# Fitting a minibinder to ribosomal RNA methyltransferase H

How do you cover a greasy patch of protein without stranding the polar groups around it? That is the problem posed by this site on ribosomal RNA large subunit methyltransferase H, from Gammaproteobacteria. It presents a tryptophan and a cluster of aliphatic side chains, bordered by charges of both signs.

The target sequence: MRISLISAANRMPDWVNSAVKDYQQRLGKDIQLQIVDIPLNKRGKNANITKFMEKEGQLMLRAAKSSDHLIALDVKGTRLSTEKMSAKFNDFLHQGVNIALLMGGPEGLSEQCKQACKTHWSLSDLTLPHPLARVLVTEQIYRCWSILHGHPYHK

The starting binder, 87 residues long: GFEENVKLIRLIVRFLIHLGELSEALDKKDEKAFKKTAKKAKSYFDEAKKELKKVKNSELKKMAKKTLKKGSKEFKKLEKKFKKLFS

Folding the sequences together gives this model.
Amino acid sequence: MRISLISAANRMPDWVNSAVKDYQQRLGKDIQLQIVDIPLNKRGKNANITKFMEKEGQLMLRAAKSSDHLIALDVKGTRLSTEKMSAKFNDFLHQGVNIALLMGGPEGLSEQCKQACKTHWSLSDLTLPHPLARVLVTEQIYRCWSILHGHPYHK
Amino acid sequence: GFEENVKLIRLIVRFLIHLGELSEALDKKDEKAFKKTAKKAKSYFDEAKKELKKVKNSELKKMAKKTLKKGSKEFKKLEKKFKKLFS
């Protein structure tokens, strides 16, 4: 199964990317995590935030494959236990379904992205800085994988 | 250094994950799971604070301090809810 983490985000520091890559490399052959970044438009003093969000969102949707199951990552989404999230990943594996996780910029996901995503998940009750959110998402994917394979990491 | 930065962000992430598990344990009214998870969350929080002292990157320090402060407030809130539920 392919999971694409599609983010509206600026370049991350190397230590963030290293933390993400470490989890990414620990995943077994049955889950392939891909990181796809959509550059943010600069939010200047007179920036039209709605237009920037719409443009970034269109690029995010184009980065997803037409057959992907789209999941919006949103603090207002459904909060799932790690066990329930792992069970849903297992269902997607058995269905042969690939996943695109959409993570918005500073203002969140555009309405177009939210409407395109039939599934909306929350991975934290806290609004997090993007560097932490990125590492959190990748850790959660690995934690779900460890549950599916009985690996002691999840404990 | 680079190594300390990676270690700190991982510790913060683990702390945040266990806060979510605490909230879930409260929703399920699972006293045993809450107590076990709270010990883990406290350990990761304490380790993160210790590792934060070693980090020199100012941007990371600022982000970490802010996040740990928010997380600590949430942890205390969850502990108060736990005591109220099981008192």

Every structure here, and every verdict on binding, comes from computation rather than measurement. The binder meets the target with its first and third helices. Each trial makes substitutions in the best binder so far, which we call the incumbent.

## Trial 1: F2N+R10V

In helix 1, Phe2 lies against the target's Asp14, Trp15 and Ser18, while Arg10 pairs with target Asp22 but sits near target Arg26. The binder bearing F2N+R10V is predicted to stick far better, and becomes the incumbent.

Asn2 keeps touching the target's Trp15 and hydrogen-bonds to its backbone and to Ser18. Val10 only grazes the target. New hydrogen bonds and relief from repulsion may both help; we cannot separate them.

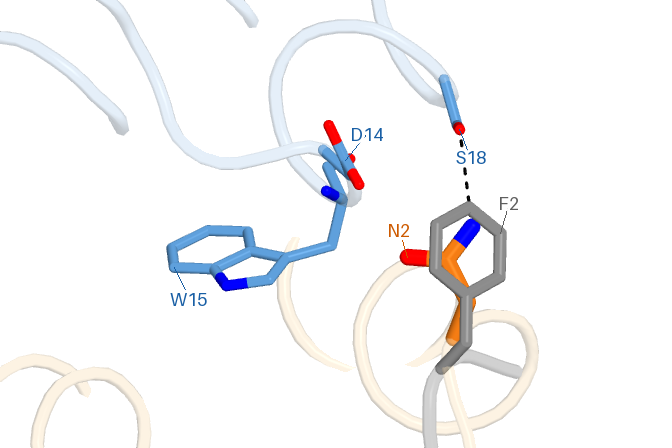
F2N beside target Asp14, Trp15 and Ser18, with the old side chain gray, the new one orange and target residues blue. These views use one predicted model apiece and draw its polar contacts as dashes; the text follows the consensus of the predictions, so the two can differ.

## Trial 2: N5T+L16V

Also in helix 1, Asn5 touches target Trp15, and Leu16 touches target Leu128 and Leu136. The prediction flags N5T+L16V for a possible large affinity loss.

Both replacements keep those partners, and Val16 adds target Leu126, but the binder's Asn2 loses Trp15. Perhaps these beta-branched side chains sit poorly here in the helix.

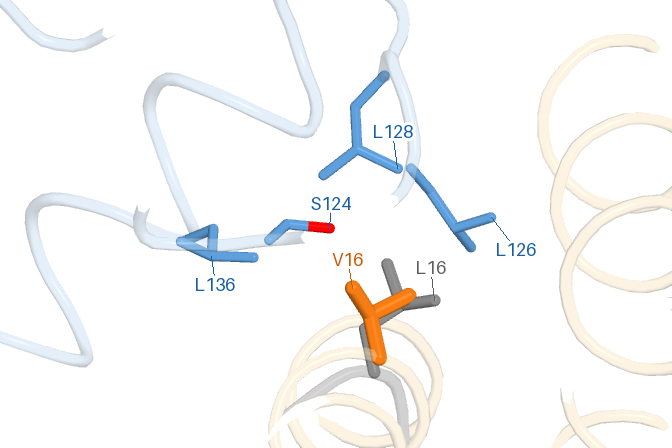
L16V with target Leu126, Leu128 and Leu136.

## Trial 3: N2D+L16A

Asn2 supplies hydrogen bonds, and Leu16 meets the target's leucines. Carrying N2D+L16A, the binder is probably much weaker than the incumbent, by prediction.

Asp2 finds no lasting contact, and Ala16 loses target Leu136. Aspartate lacks the amide's hydrogen-bond donor and alanine covers less surface, so either could be responsible.

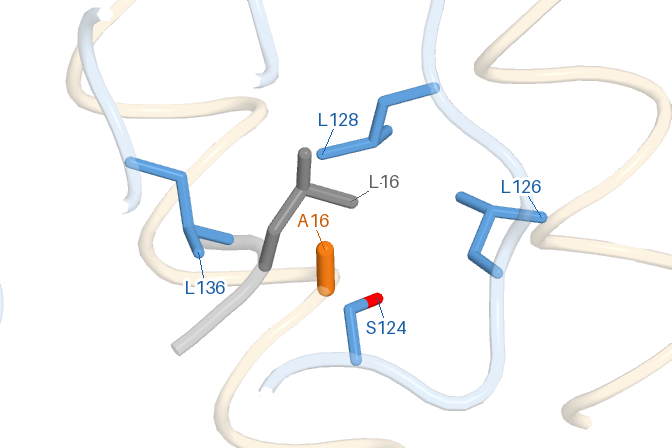
L16A with target Leu126, Leu128 and Leu136.

## Trial 4: M63L+K70Q

In helix 3, Met63 spans the target's Trp15, Pro129, Pro131 and Leu132, and Lys70 hydrogen-bonds to the backbone of target Thr127. If the binder undergoes M63L+K70Q, its complex is expected to form less readily.

Leu63 loses Trp15, and Gln70 loses the hydrogen bond. Both replacements are shorter, so reach may be the problem.

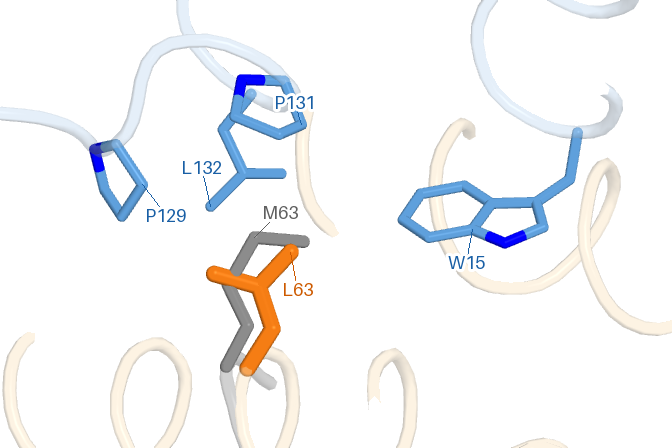
M63L among target Trp15, Pro129, Pro131 and Leu132.

## Trial 5: D27Q+G71R

Asp27, in helix 1, has no steady partner, and Gly71, in helix 3, just brushes target Leu126. With D27Q+G71R, the binder is modelled to stick far worse.

Neither new residue engages the target, yet the binder repositions, and its Asn2 and Asn5 leave target Trp15. Arginine may be too bulky for glycine's place, though the contacts don't establish that.

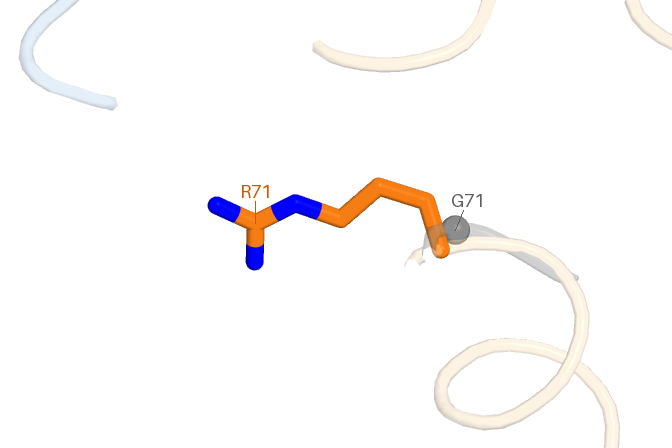
G71R, with the old binder overlaid on the new pose and no target residue near enough to draw.

## Trial 6: I12F+V13D

Midway along helix 1, Ile12 touches target Leu132, and Val13 rests against target Val135, Leu136 and Glu139. Here the computed flag is for a possible large drop in affinity.

The binder settles differently. Phe12 retains Leu132, while Asp13 hydrogen-bonds to target Gln140 but loses Val135 and sits near Glu139. A carboxylate seems ill suited to a greasy spot beside another acid.

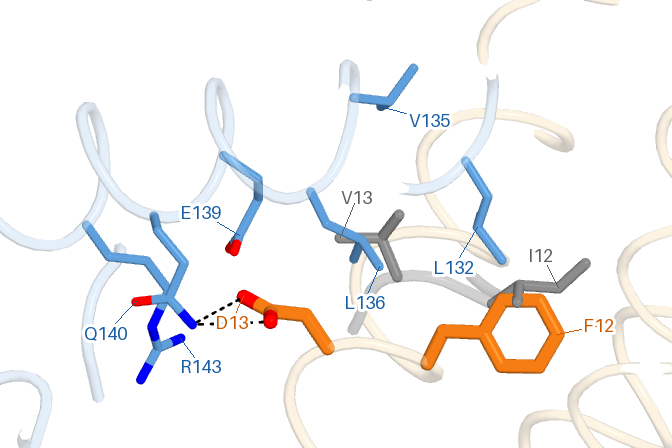
V13D and I12F with target Leu132, Val135, Leu136, Glu139 and Gln140.

## Trial 7: R14G+L60V

Arg14, in helix 1, lies near the like charge of target Arg26, and Leu60, in helix 3, touches target Trp15. Carrying R14G+L60V, the binder is predicted to be much weaker.

Gly14 has no partner and Val60 still reaches Trp15, but the binder's Asn2 loses its hydrogen bonds. Glycine may loosen the helix enough to outweigh any relief from repulsion.

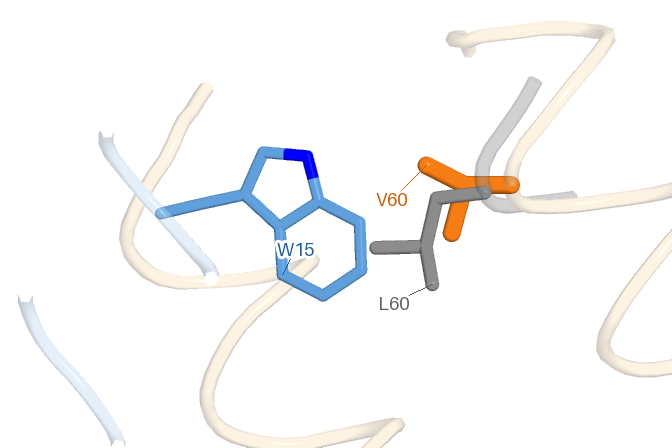
L60V beside target Trp15.

## Trial 8: E24D+M63Q

Glu24, in helix 1, hydrogen-bonds to target Ser81 near target Glu83, while Met63 bridges the target's tryptophan, prolines and Leu132. After E24D+M63Q, we expect the complex to form far less readily.

Asp24 trades Ser81 for a salt bridge with target Arg79, and Gln63 keeps only Pro129. Taken with Leu63, this suggests that the position wants both length and nonpolar character.

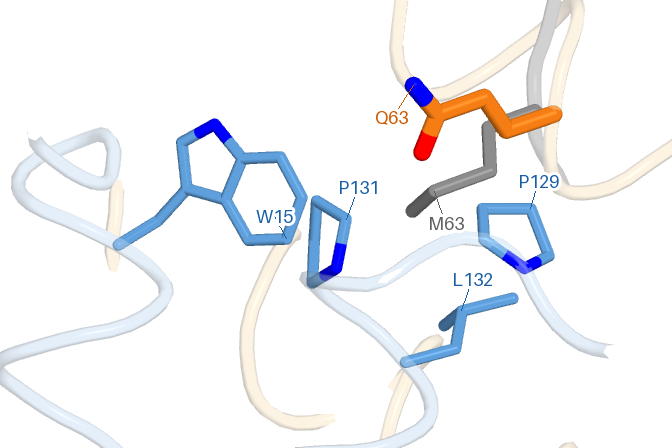
M63Q among target Trp15, Pro129, Pro131 and Leu132.

## Trial 9: I9A

Ile9, in helix 1, contacts the target's Trp15, Leu132 and Val135. The binder bearing I9A is predicted to stick better, and takes over as incumbent.

Ala9 keeps only Trp15, and the binder's Ile12 eases away from Leu132. This substitution stands alone, so it earns the credit, although lost contacts don't explain a gain. Perhaps isoleucine crowds the interface, or alanine steadies the helix.

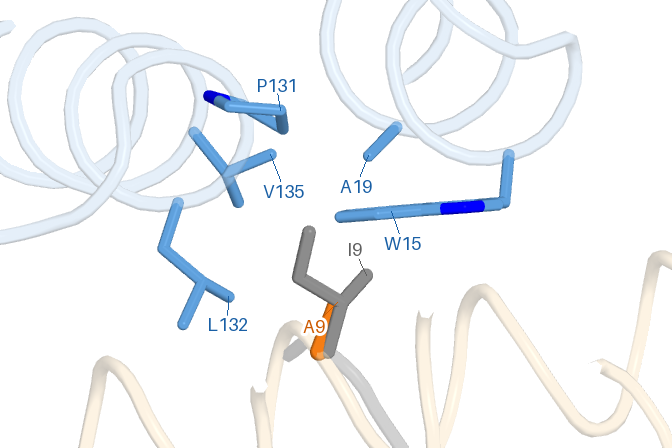
I9A with target Trp15, Leu132 and Val135.

## Trial 10: V6G+I12T

In helix 1, Val6 meets target Trp15 and Ala19, and Ile12 now only skims target Leu132. The model flags V6G+I12T for a possible steep loss of affinity.

Gly6 hardly reaches Trp15, Thr12 has no steady contact, and the binder's Asn2 loses its hydrogen bonds. Removing valine plausibly uncovers the tryptophan, and both replacements are poorer helix formers.

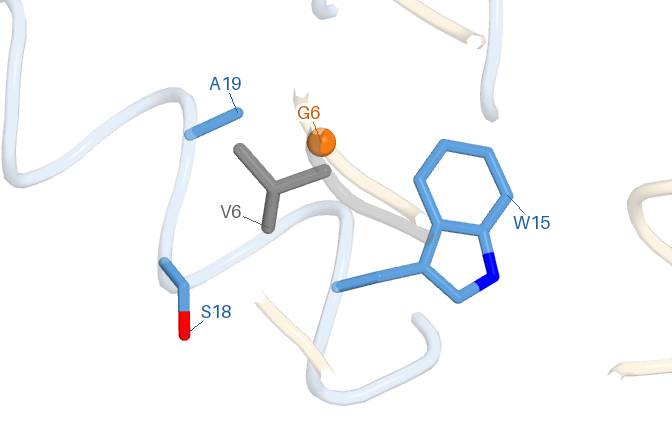
V6G with target Trp15, Ser18 and Ala19.

## Trial 11: K40E+L60Y

Lys40, in helix 2, brushes target Lys155, and Leu60 lies against target Trp15. With K40E+L60Y, the predicted binding is much weaker than the incumbent's.

Glu40 gains no salt bridge. Tyr60 still touches Trp15, but the binder's Asn2 loses its backbone bond there. As with Val60, altered shape may disturb this corner, though neither is tested alone.

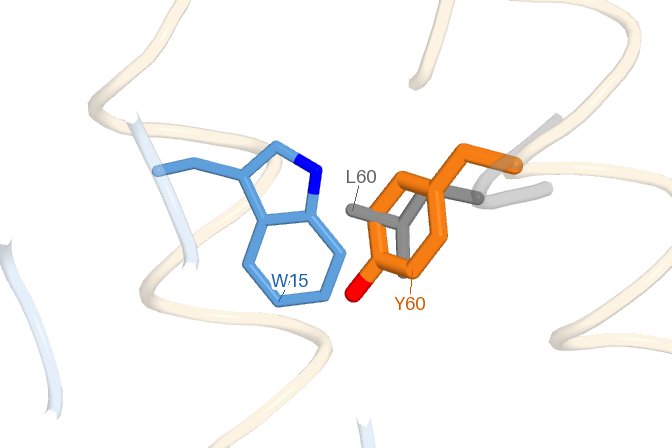
L60Y beside target Trp15.

## Trial 12: V13L+E24L

Val13 sits against target Val135, Leu136 and Glu139, and Glu24 bonds to target Ser81. If the binder undergoes V13L+E24L, its modelled complex forms far less readily.

Leu13 loses Glu139, and Leu24 touches target Arg79 and Ser81 without the hydrogen bond. The binder's Leu16 also loses Leu136. Position 13 may have little spare room, even for hydrocarbon.

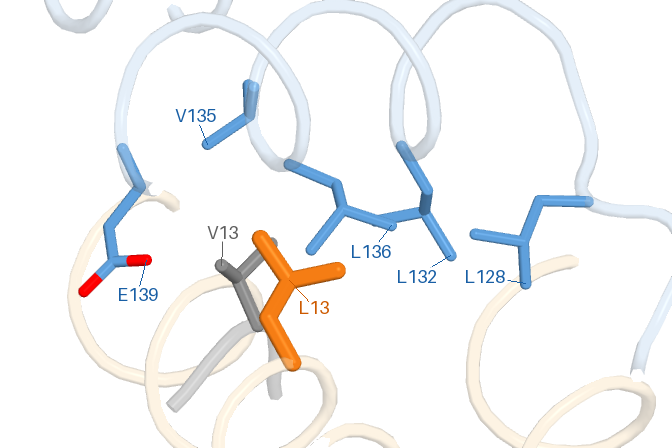
V13L with target Val135, Leu136 and Glu139.

## Trial 13: I12F+V13Q

Ile12 skims target Leu132, and Val13 occupies its spot by target Val135 and Leu136. The binder bearing I12F+V13Q is expected to stick far worse.

No reliable placement emerges, so we have no contacts to interpret. Added bulk or buried polarity could be at fault, and Phe12 confounds this trial as it does trial 6.

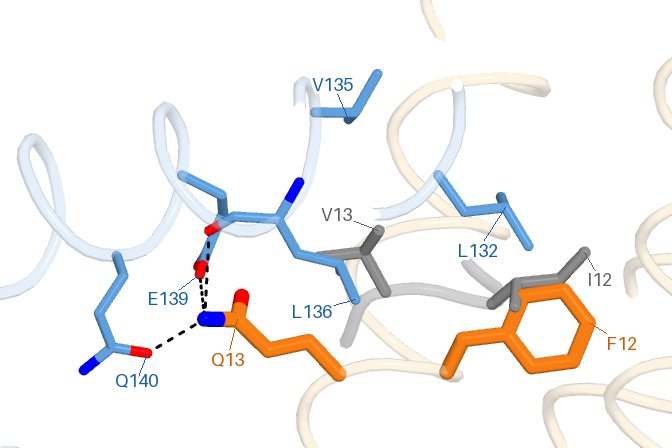
V13Q and I12F with target Leu132, Val135, Leu136 and Glu139.

## Trial 14: V13F+I17D

Val13 shares target Leu136 with Ile17, one turn along, which also touches target Gln140 and Arg143. The prediction for V13F+I17D flags a possible large affinity loss.

The binder moves: Phe13 meets Leu136 and Gln140, while Asp17 pairs with target Arg79. New salt bridges apparently fail to compensate for disrupted nonpolar packing.

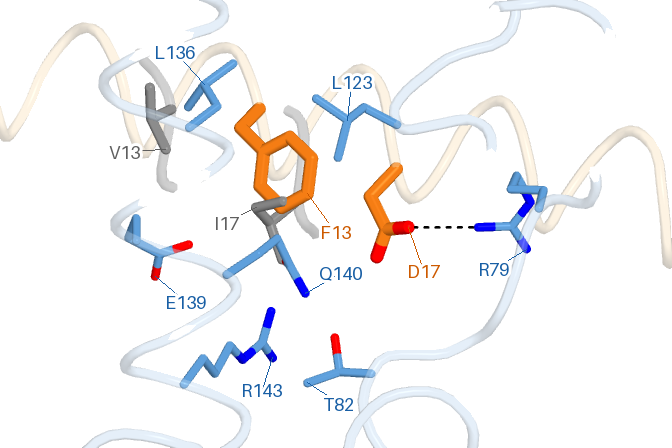
V13F and I17D with target Arg79, Leu136, Glu139, Gln140 and Arg143.

## Trial 15: N5D+G20T

In helix 1, Asn5 touches target Trp15, and Gly20 scarcely reaches target Arg79. Carrying N5D+G20T, the binder is probably stronger, according to the model, and becomes the incumbent.

Asp5 retains Trp15. Thr20 lies against Arg79 and hydrogen-bonds to the backbone of target Leu123. The binder's Glu21 gains a bond to target Thr82, while its Glu24 loses the one to Ser81. Threonine plausibly fills a polar gap, but Asp5 may contribute too.

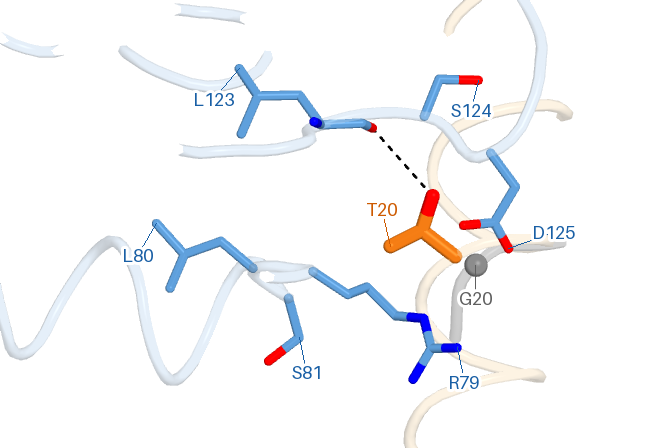
G20T with target Arg79, Ser81 and Leu123.

## Trial 16: D46R

Asp46, in helix 2, has no lasting target contact. With D46R, the complex is expected to form about as readily, and the incumbent stays.

Arg46 finds no partner either, which probably explains why reversing the charge matters so little.

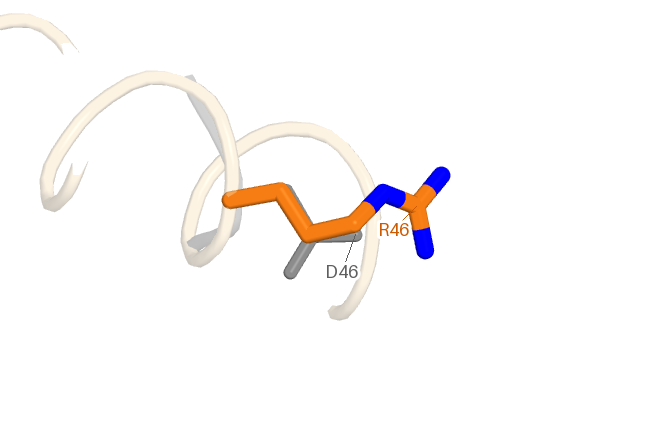
D46R, with no target residue near enough to draw.

## What this target wants

The best design carries F2N+N5D+I9A+R10V+G20T. It is predicted to bind far better than the start, with a confidently modelled interface.

Its sequence: GNEEDVKLAVLIVRFLIHLTELSEALDKKDEKAFKKTAKKAKSYFDEAKKELKKVKNSELKKMAKKTLKKGSKEFKKLEKKFKKLFS

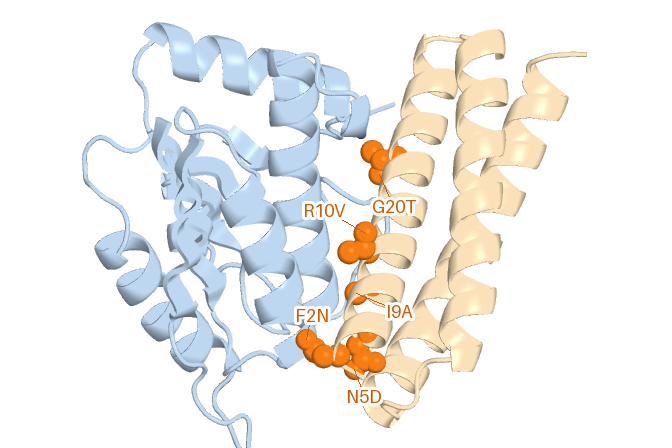
The final complex, with the target pale blue, the binder pale orange and side chains that differ from the start as orange spheres.

Around the target's Trp15, the predictions favor a hydrogen-bonding amide at binder position 2, a small alanine at 9, and nonpolar cover from Val6, Leu60 and the long Met63. Against the target's Leu128, Val135 and Leu136, they favor the binder's compact Val13, flanked by Leu16 and Ile17.

At the polar edge, they favor a small hydrogen-bonding side chain, Thr20. Beyond it, the binder's Glu24, Asp27 and Lys28 pair with the target's Lys84, Arg79 and Glu83, respectively.

The predictions argue against charge or extra bulk at binder position 13, shorter side chains at 16 and 63, and new glycines in helix 1. Most of that evidence comes from paired substitutions, so individual blame remains tentative. They also caution against chasing contacts for their own sake: several designs gain salt bridges and fare much worse, while I9A gives up contacts and improves predicted binding.